# Designing a minibinder for the Acidobacteriota bacterium FecR protein domain-containing protein

Target sequence: MTAAADQSNFPTMIIPRGTEIRVNQHGQLSIKTPGNLVIQNSGLYSELESTNGSIRIEENVTVEAVSIRAAQACFIQGTVTAWKVRARRIALEDRAKAFIMLQESESLELSKTARLVGNFANEKELFLMMGKFTAQLKELPGSVDMSSPTPLAEGTRSGPHSISAPPRDEGAEHLRTAQMLLEREVSRTDLAPAETEALREVLYALRERNLPRIANVYRDAFSEVKTPSDALREAQDHLDRYFRR

Starting binder: SSNKMKFNSKEEYNEYVIMKFEIVRELYEKMKKEGRLSKKVKEKFIEIFEILLEKFPEKEEEIRKLLKELQ

All structures and outcomes described here are computed predictions that no experiment has verified.

## Round 1

Problem: Suppose K6S, E26V and K55F enter the starting binder, our first parent. What happens to binding?

Solution: Predicted binding falls sharply. In the parent, Lys6 makes a backbone hydrogen bond to target His26, Glu26 forms a salt bridge with target Lys84, and Lys55 lies against target Lys138 and Leu140. The variant cannot be placed reliably, and this round alone cannot apportion blame. The parent stays.

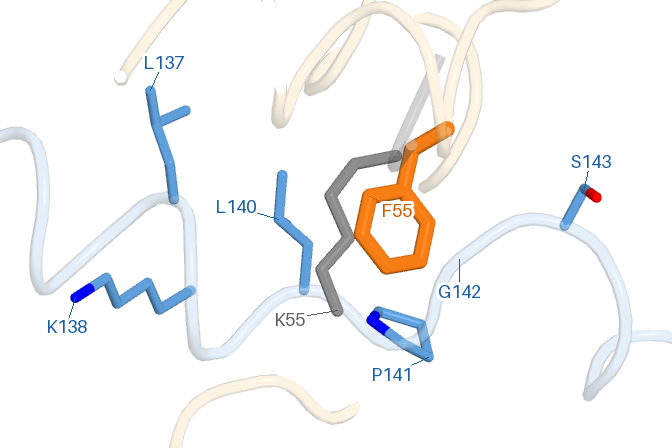
K55F overlaid on the parent's pose near target Lys138 and Leu140, with the old side chain gray, the new one orange and target residues blue. Dashes in these pictures mark polar contacts in a single prediction; only those that persist from model to model count as bonds in the text.

## Round 2

Problem: What would you expect from F7S?

Solution: Expect roughly unchanged binding, so the parent stays. Serine gives up this binder loop's contacts with target Leu140, Pro141 and Met146. New hydrogen bonds elsewhere, including binder Ser9 to target Gln25, may compensate.

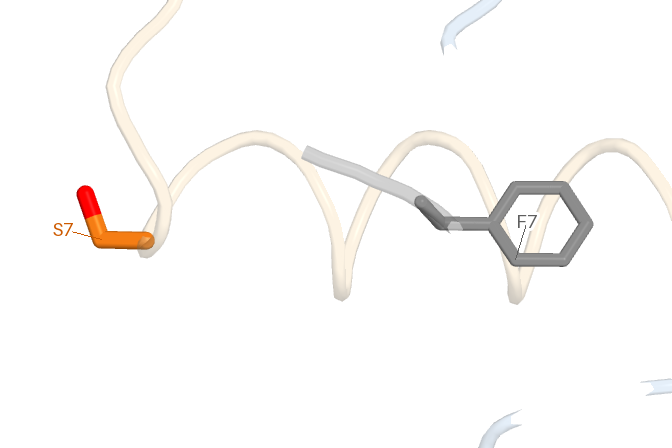
F7S, with no target residue near enough to draw.

## Round 3

Problem: True or false: N3R would outperform the parent.

Solution: False, they are predicted to tie, and the parent stays. Binder Asn3 only grazes target Glu139, and arginine finds no lasting partner, suggesting that this loop position contributes little.

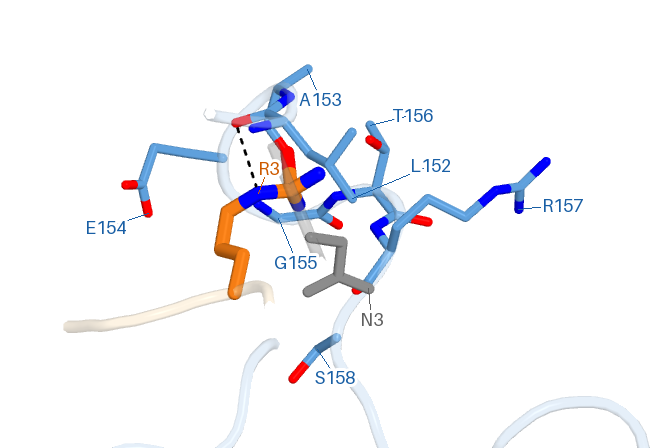
N3R beside target residues Leu152 through Ser158.

## Round 4

Problem: Suppose E26V is introduced alone. What happens to binding?

Solution: Predicted binding falls sharply, and the swap is dropped. Glu26, on the binder's first helix, pairs with target Lys84 and touches Leu102. With valine, no reliable pose emerges. The salt bridge probably outweighs any repulsion from nearby target Glu104, and this swap alone could account for round 1.

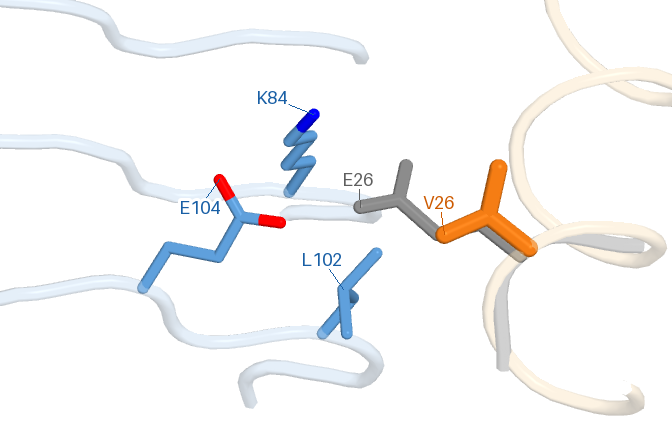
E26V overlaid on the parent's pose near target Lys84, Leu102 and Glu104.

## Round 5

Problem: What would you expect from I48M?

Solution: Expect stronger binding, probably. On the binder's second helix, Ile48 rests against target Met130, whereas methionine reaches Phe133, Thr134 and Leu137. A longer, flexible chain seems to suit this largely hydrophobic patch. Binder Glu47 also gains a salt bridge to target Lys138. This variant becomes the parent.

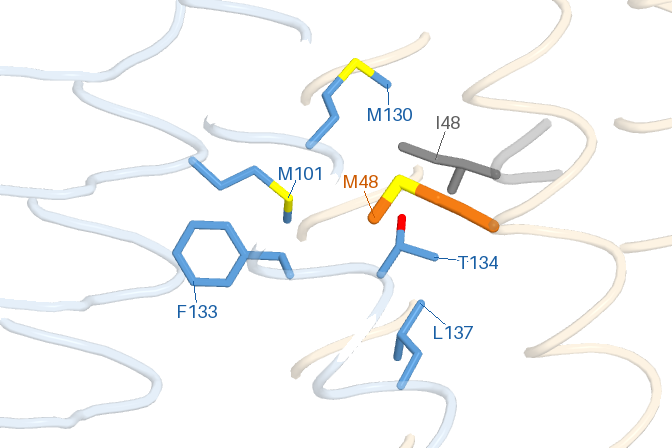
I48M among target Met130, Phe133, Thr134 and Leu137.

## Round 6

Problem: True or false: K20M would outperform the parent.

Solution: False, a tie is predicted, and the parent stays. On the binder's first helix, both side chains touch target Val66, Trp83 and Leu137, and methionine adds Leu140. Lysine's hydrocarbon stem may already supply much of the useful packing.

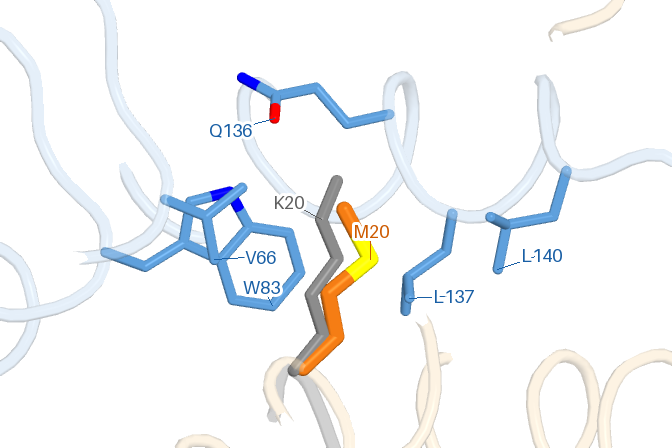
K20M near target Val66, Trp83, Leu137 and Leu140.

## Round 7

Problem: Suppose M5S, E12Q and L27M are combined. What happens to binding?

Solution: Predicted binding decreases, so none is kept. Binder position 5 loses contact with target His26, and position 12 loses its hydrogen bond to target Gln25. Position 27 keeps target Met101 but trades Asn119 for Phe120. Any of these could contribute.

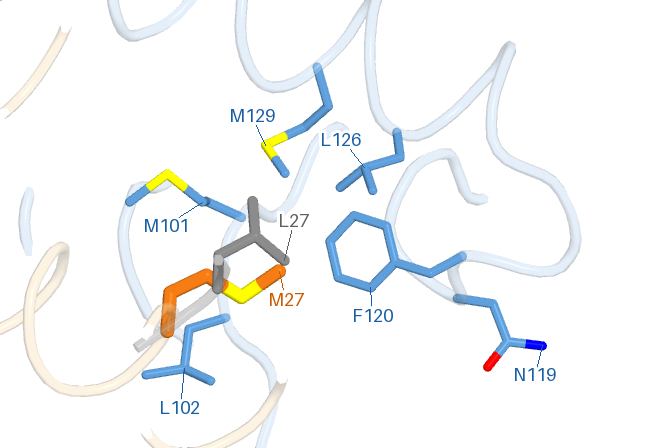
L27M near target Met101, Asn119 and Phe120.

## Round 8

Problem: What would you expect from I18N, K20M and I51T together?

Solution: Expect stronger binding, and all three carry forward. Binder position 18 has no stable target contact before or after. Met20 retains target Val66, Trp83 and Leu137, while Thr51, on the second helix, retains target Leu137 and Lys138. These contacts do not explain the gain. K20M alone ties in round 6, and no single swap can take the credit.

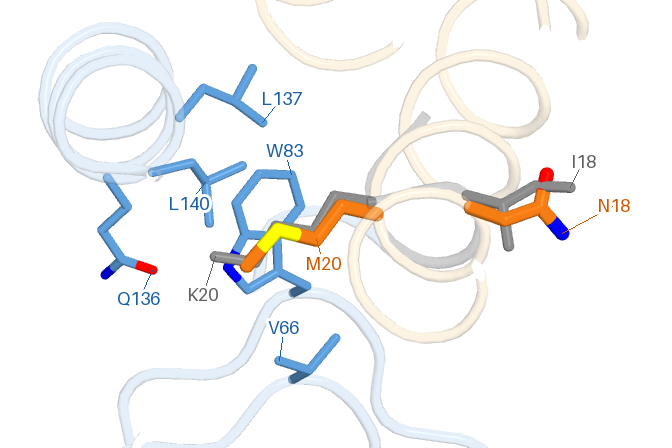
K20M and I18N, with target Val66, Trp83 and Leu137.

## Round 9

Problem: True or false: combining K4I, K10Q and E12Y would beat the parent.

Solution: False, they tie in the prediction, and the parent stays. Binder position 4 loses a salt bridge to target Asp145, position 10 remains marginal, and Tyr12 settles against target Arg22 and Asn24. Gains and losses may cancel.

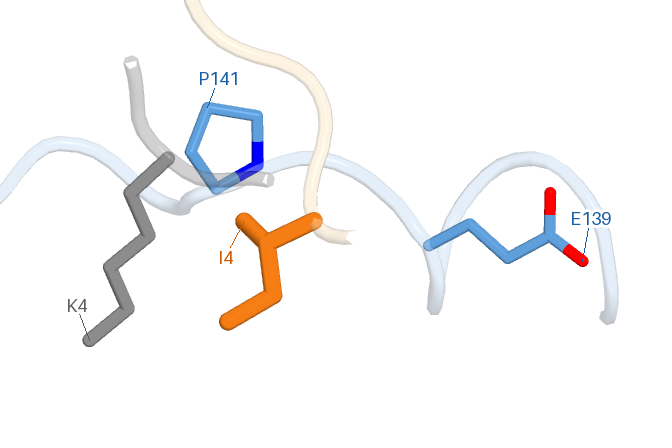
K4I near target Glu139 and Pro141.

## Round 10

Problem: Suppose M19Q is introduced. What happens to binding?

Solution: Predicted binding stays put, as does the parent. On the binder's first helix, glutamine keeps contact with target Glu47 and Val66 and adds a hydrogen bond to Glu47. That bond may merely replace one to water.

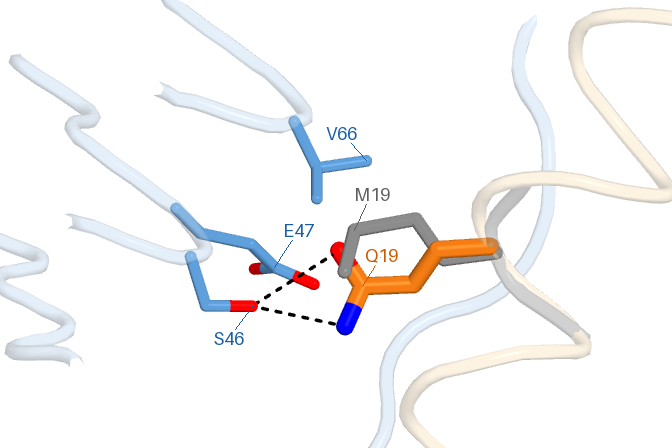
M19Q near target Ser46, Glu47 and Val66.

## Round 11

Problem: What would you expect from M31F?

Solution: Expect similar binding, so the parent stays. The pose shifts, and this first-helix side chain moves from target Phe120 to Leu126, apparently exchanging one hydrophobic contact for a comparable one.

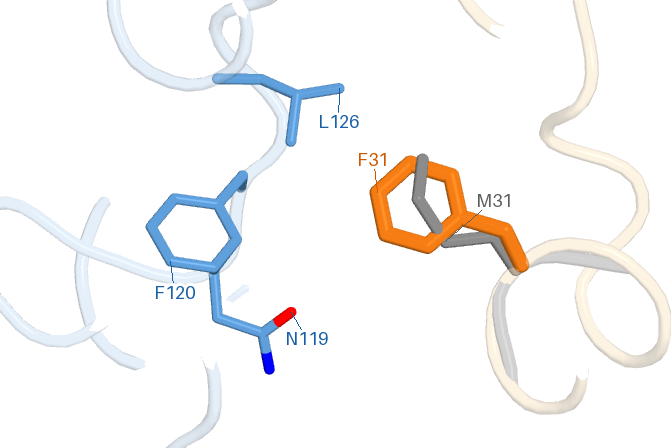
M31F near target Asn119, Phe120 and Leu126.

## Round 12

Problem: True or false: M20L would outperform the parent.

Solution: False, the prediction is a tie, and binder Met20 stays. Despite a shifted pose, leucine touches the same target residues, Val66, Trp83 and Leu137. The site seems tolerant of either shape.

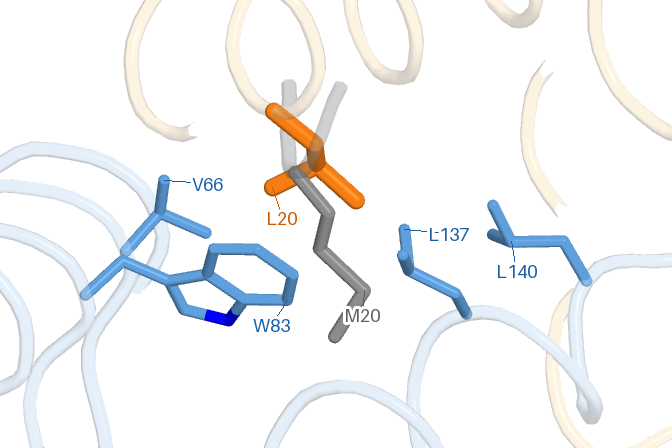
M20L near target Val66, Trp83 and Leu137.

## Round 13

Problem: Suppose Y13T is introduced. What happens to binding?

Solution: Predicted binding decreases, and the swap is dropped. Tyr13, on the binder's first helix, covers target Leu140, Pro141, Gly142 and Met146 and hydrogen-bonds to the Gly142 backbone. Threonine instead bonds to target Gln25 in a shifted pose. It is probably too small to replace the ring's broad packing.

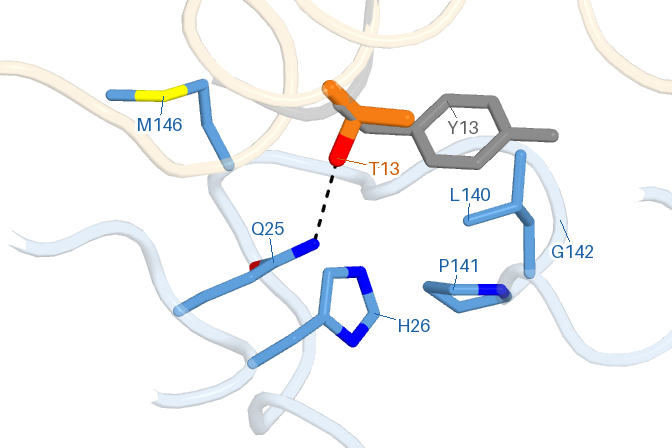
Y13T with target Gln25, Leu140, Pro141, Gly142 and Met146.

## Round 14

Problem: What would you expect from K6T?

Solution: Expect little change in binding, so the parent stays. The pose shifts, and this binder loop residue trades packing against target Gln25 for a backbone-to-backbone hydrogen bond with His26. Such bonds need no particular side chain, which may explain the tolerance.

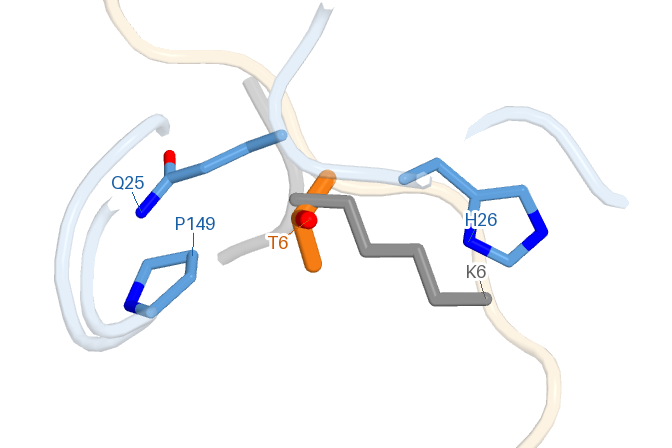
K6T near target Gln25, His26 and Pro149.

## Round 15

Problem: True or false: I23W would outperform the parent.

Solution: False, it is predicted to bind far more weakly and is dropped. Ile23, on the binder's first helix, nestles against target Trp83, Lys84 and Leu102. Tryptophan loses Leu102, the pose shifts, and binder Tyr16 and Met20 part from target Gln28 and Val66, respectively. The bulky ring probably crowds the site.

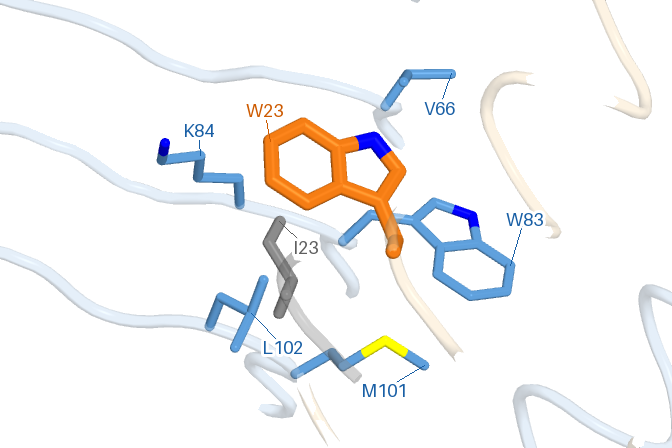
I23W among target Trp83, Lys84 and Leu102.

## Round 16

Problem: Suppose K40A is introduced. What happens to binding?

Solution: Predicted binding holds steady, and the parent stays. At this position on the binder's second helix, both residues touch target Phe127, so lysine's length and charge appear dispensable.

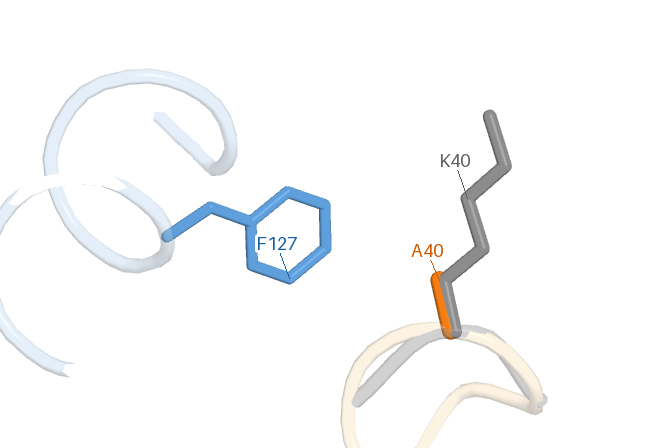
K40A beside target Phe127.

## Round 17

Problem: What would you expect from V24A?

Solution: Expect stronger binding, probably. Binder Val24 touches target Trp83, while alanine meets Phe133 in a shifted pose. Binder Tyr16 switches its hydrogen bond from target Gln28 to Gln136, and binder Phe7 regains target Leu140. The smaller side chain may let the first helix settle more favorably. The swap is kept.

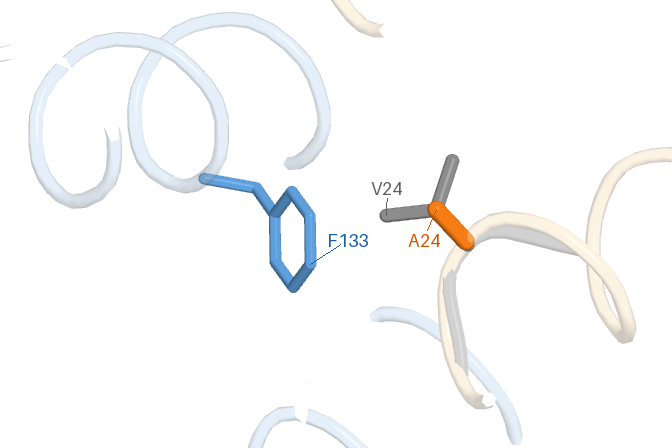
V24A beside target Phe133.

## What this target wants

The best design carries I18N, K20M, V24A, I48M and I51T, and is predicted to bind far better than the start.

Final binder: SSNKMKFNSKEEYNEYVNMMFEIARELYEKMKKEGRLSKKVKEKFIEMFETLLEKFPEKEEEIRKLLKELQ

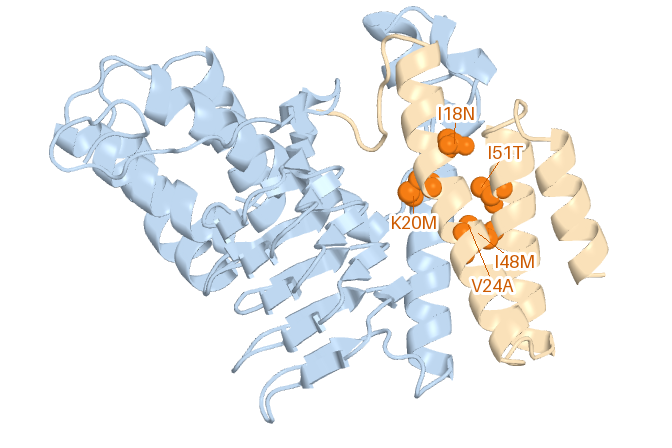
The final complex, with the target pale blue, the binder pale orange and side chains that differ from the start as orange spheres.

On the binder's first helix, the predictions favor glutamate at 26 to pair with target Lys84, and a broad aromatic side chain at 13 to cover target Leu140 through Gly142. They also favor a moderately sized hydrophobic residue at 23, against target Trp83, and a small one at 24, beside target Phe133. On the second helix, they favor flexible methionine at 48, against target Met130 and Phe133.

Asn18, Met20 and Thr51 in the binder are supported only as a group. Binder positions 3, 6, 7, 19, 20, 31 and 40 tolerate the single swaps tried, and an added contact does not by itself raise predicted affinity. The predictions argue against giving up the salt bridge at 26, removing the ring at 13 or placing a bulky ring at 23.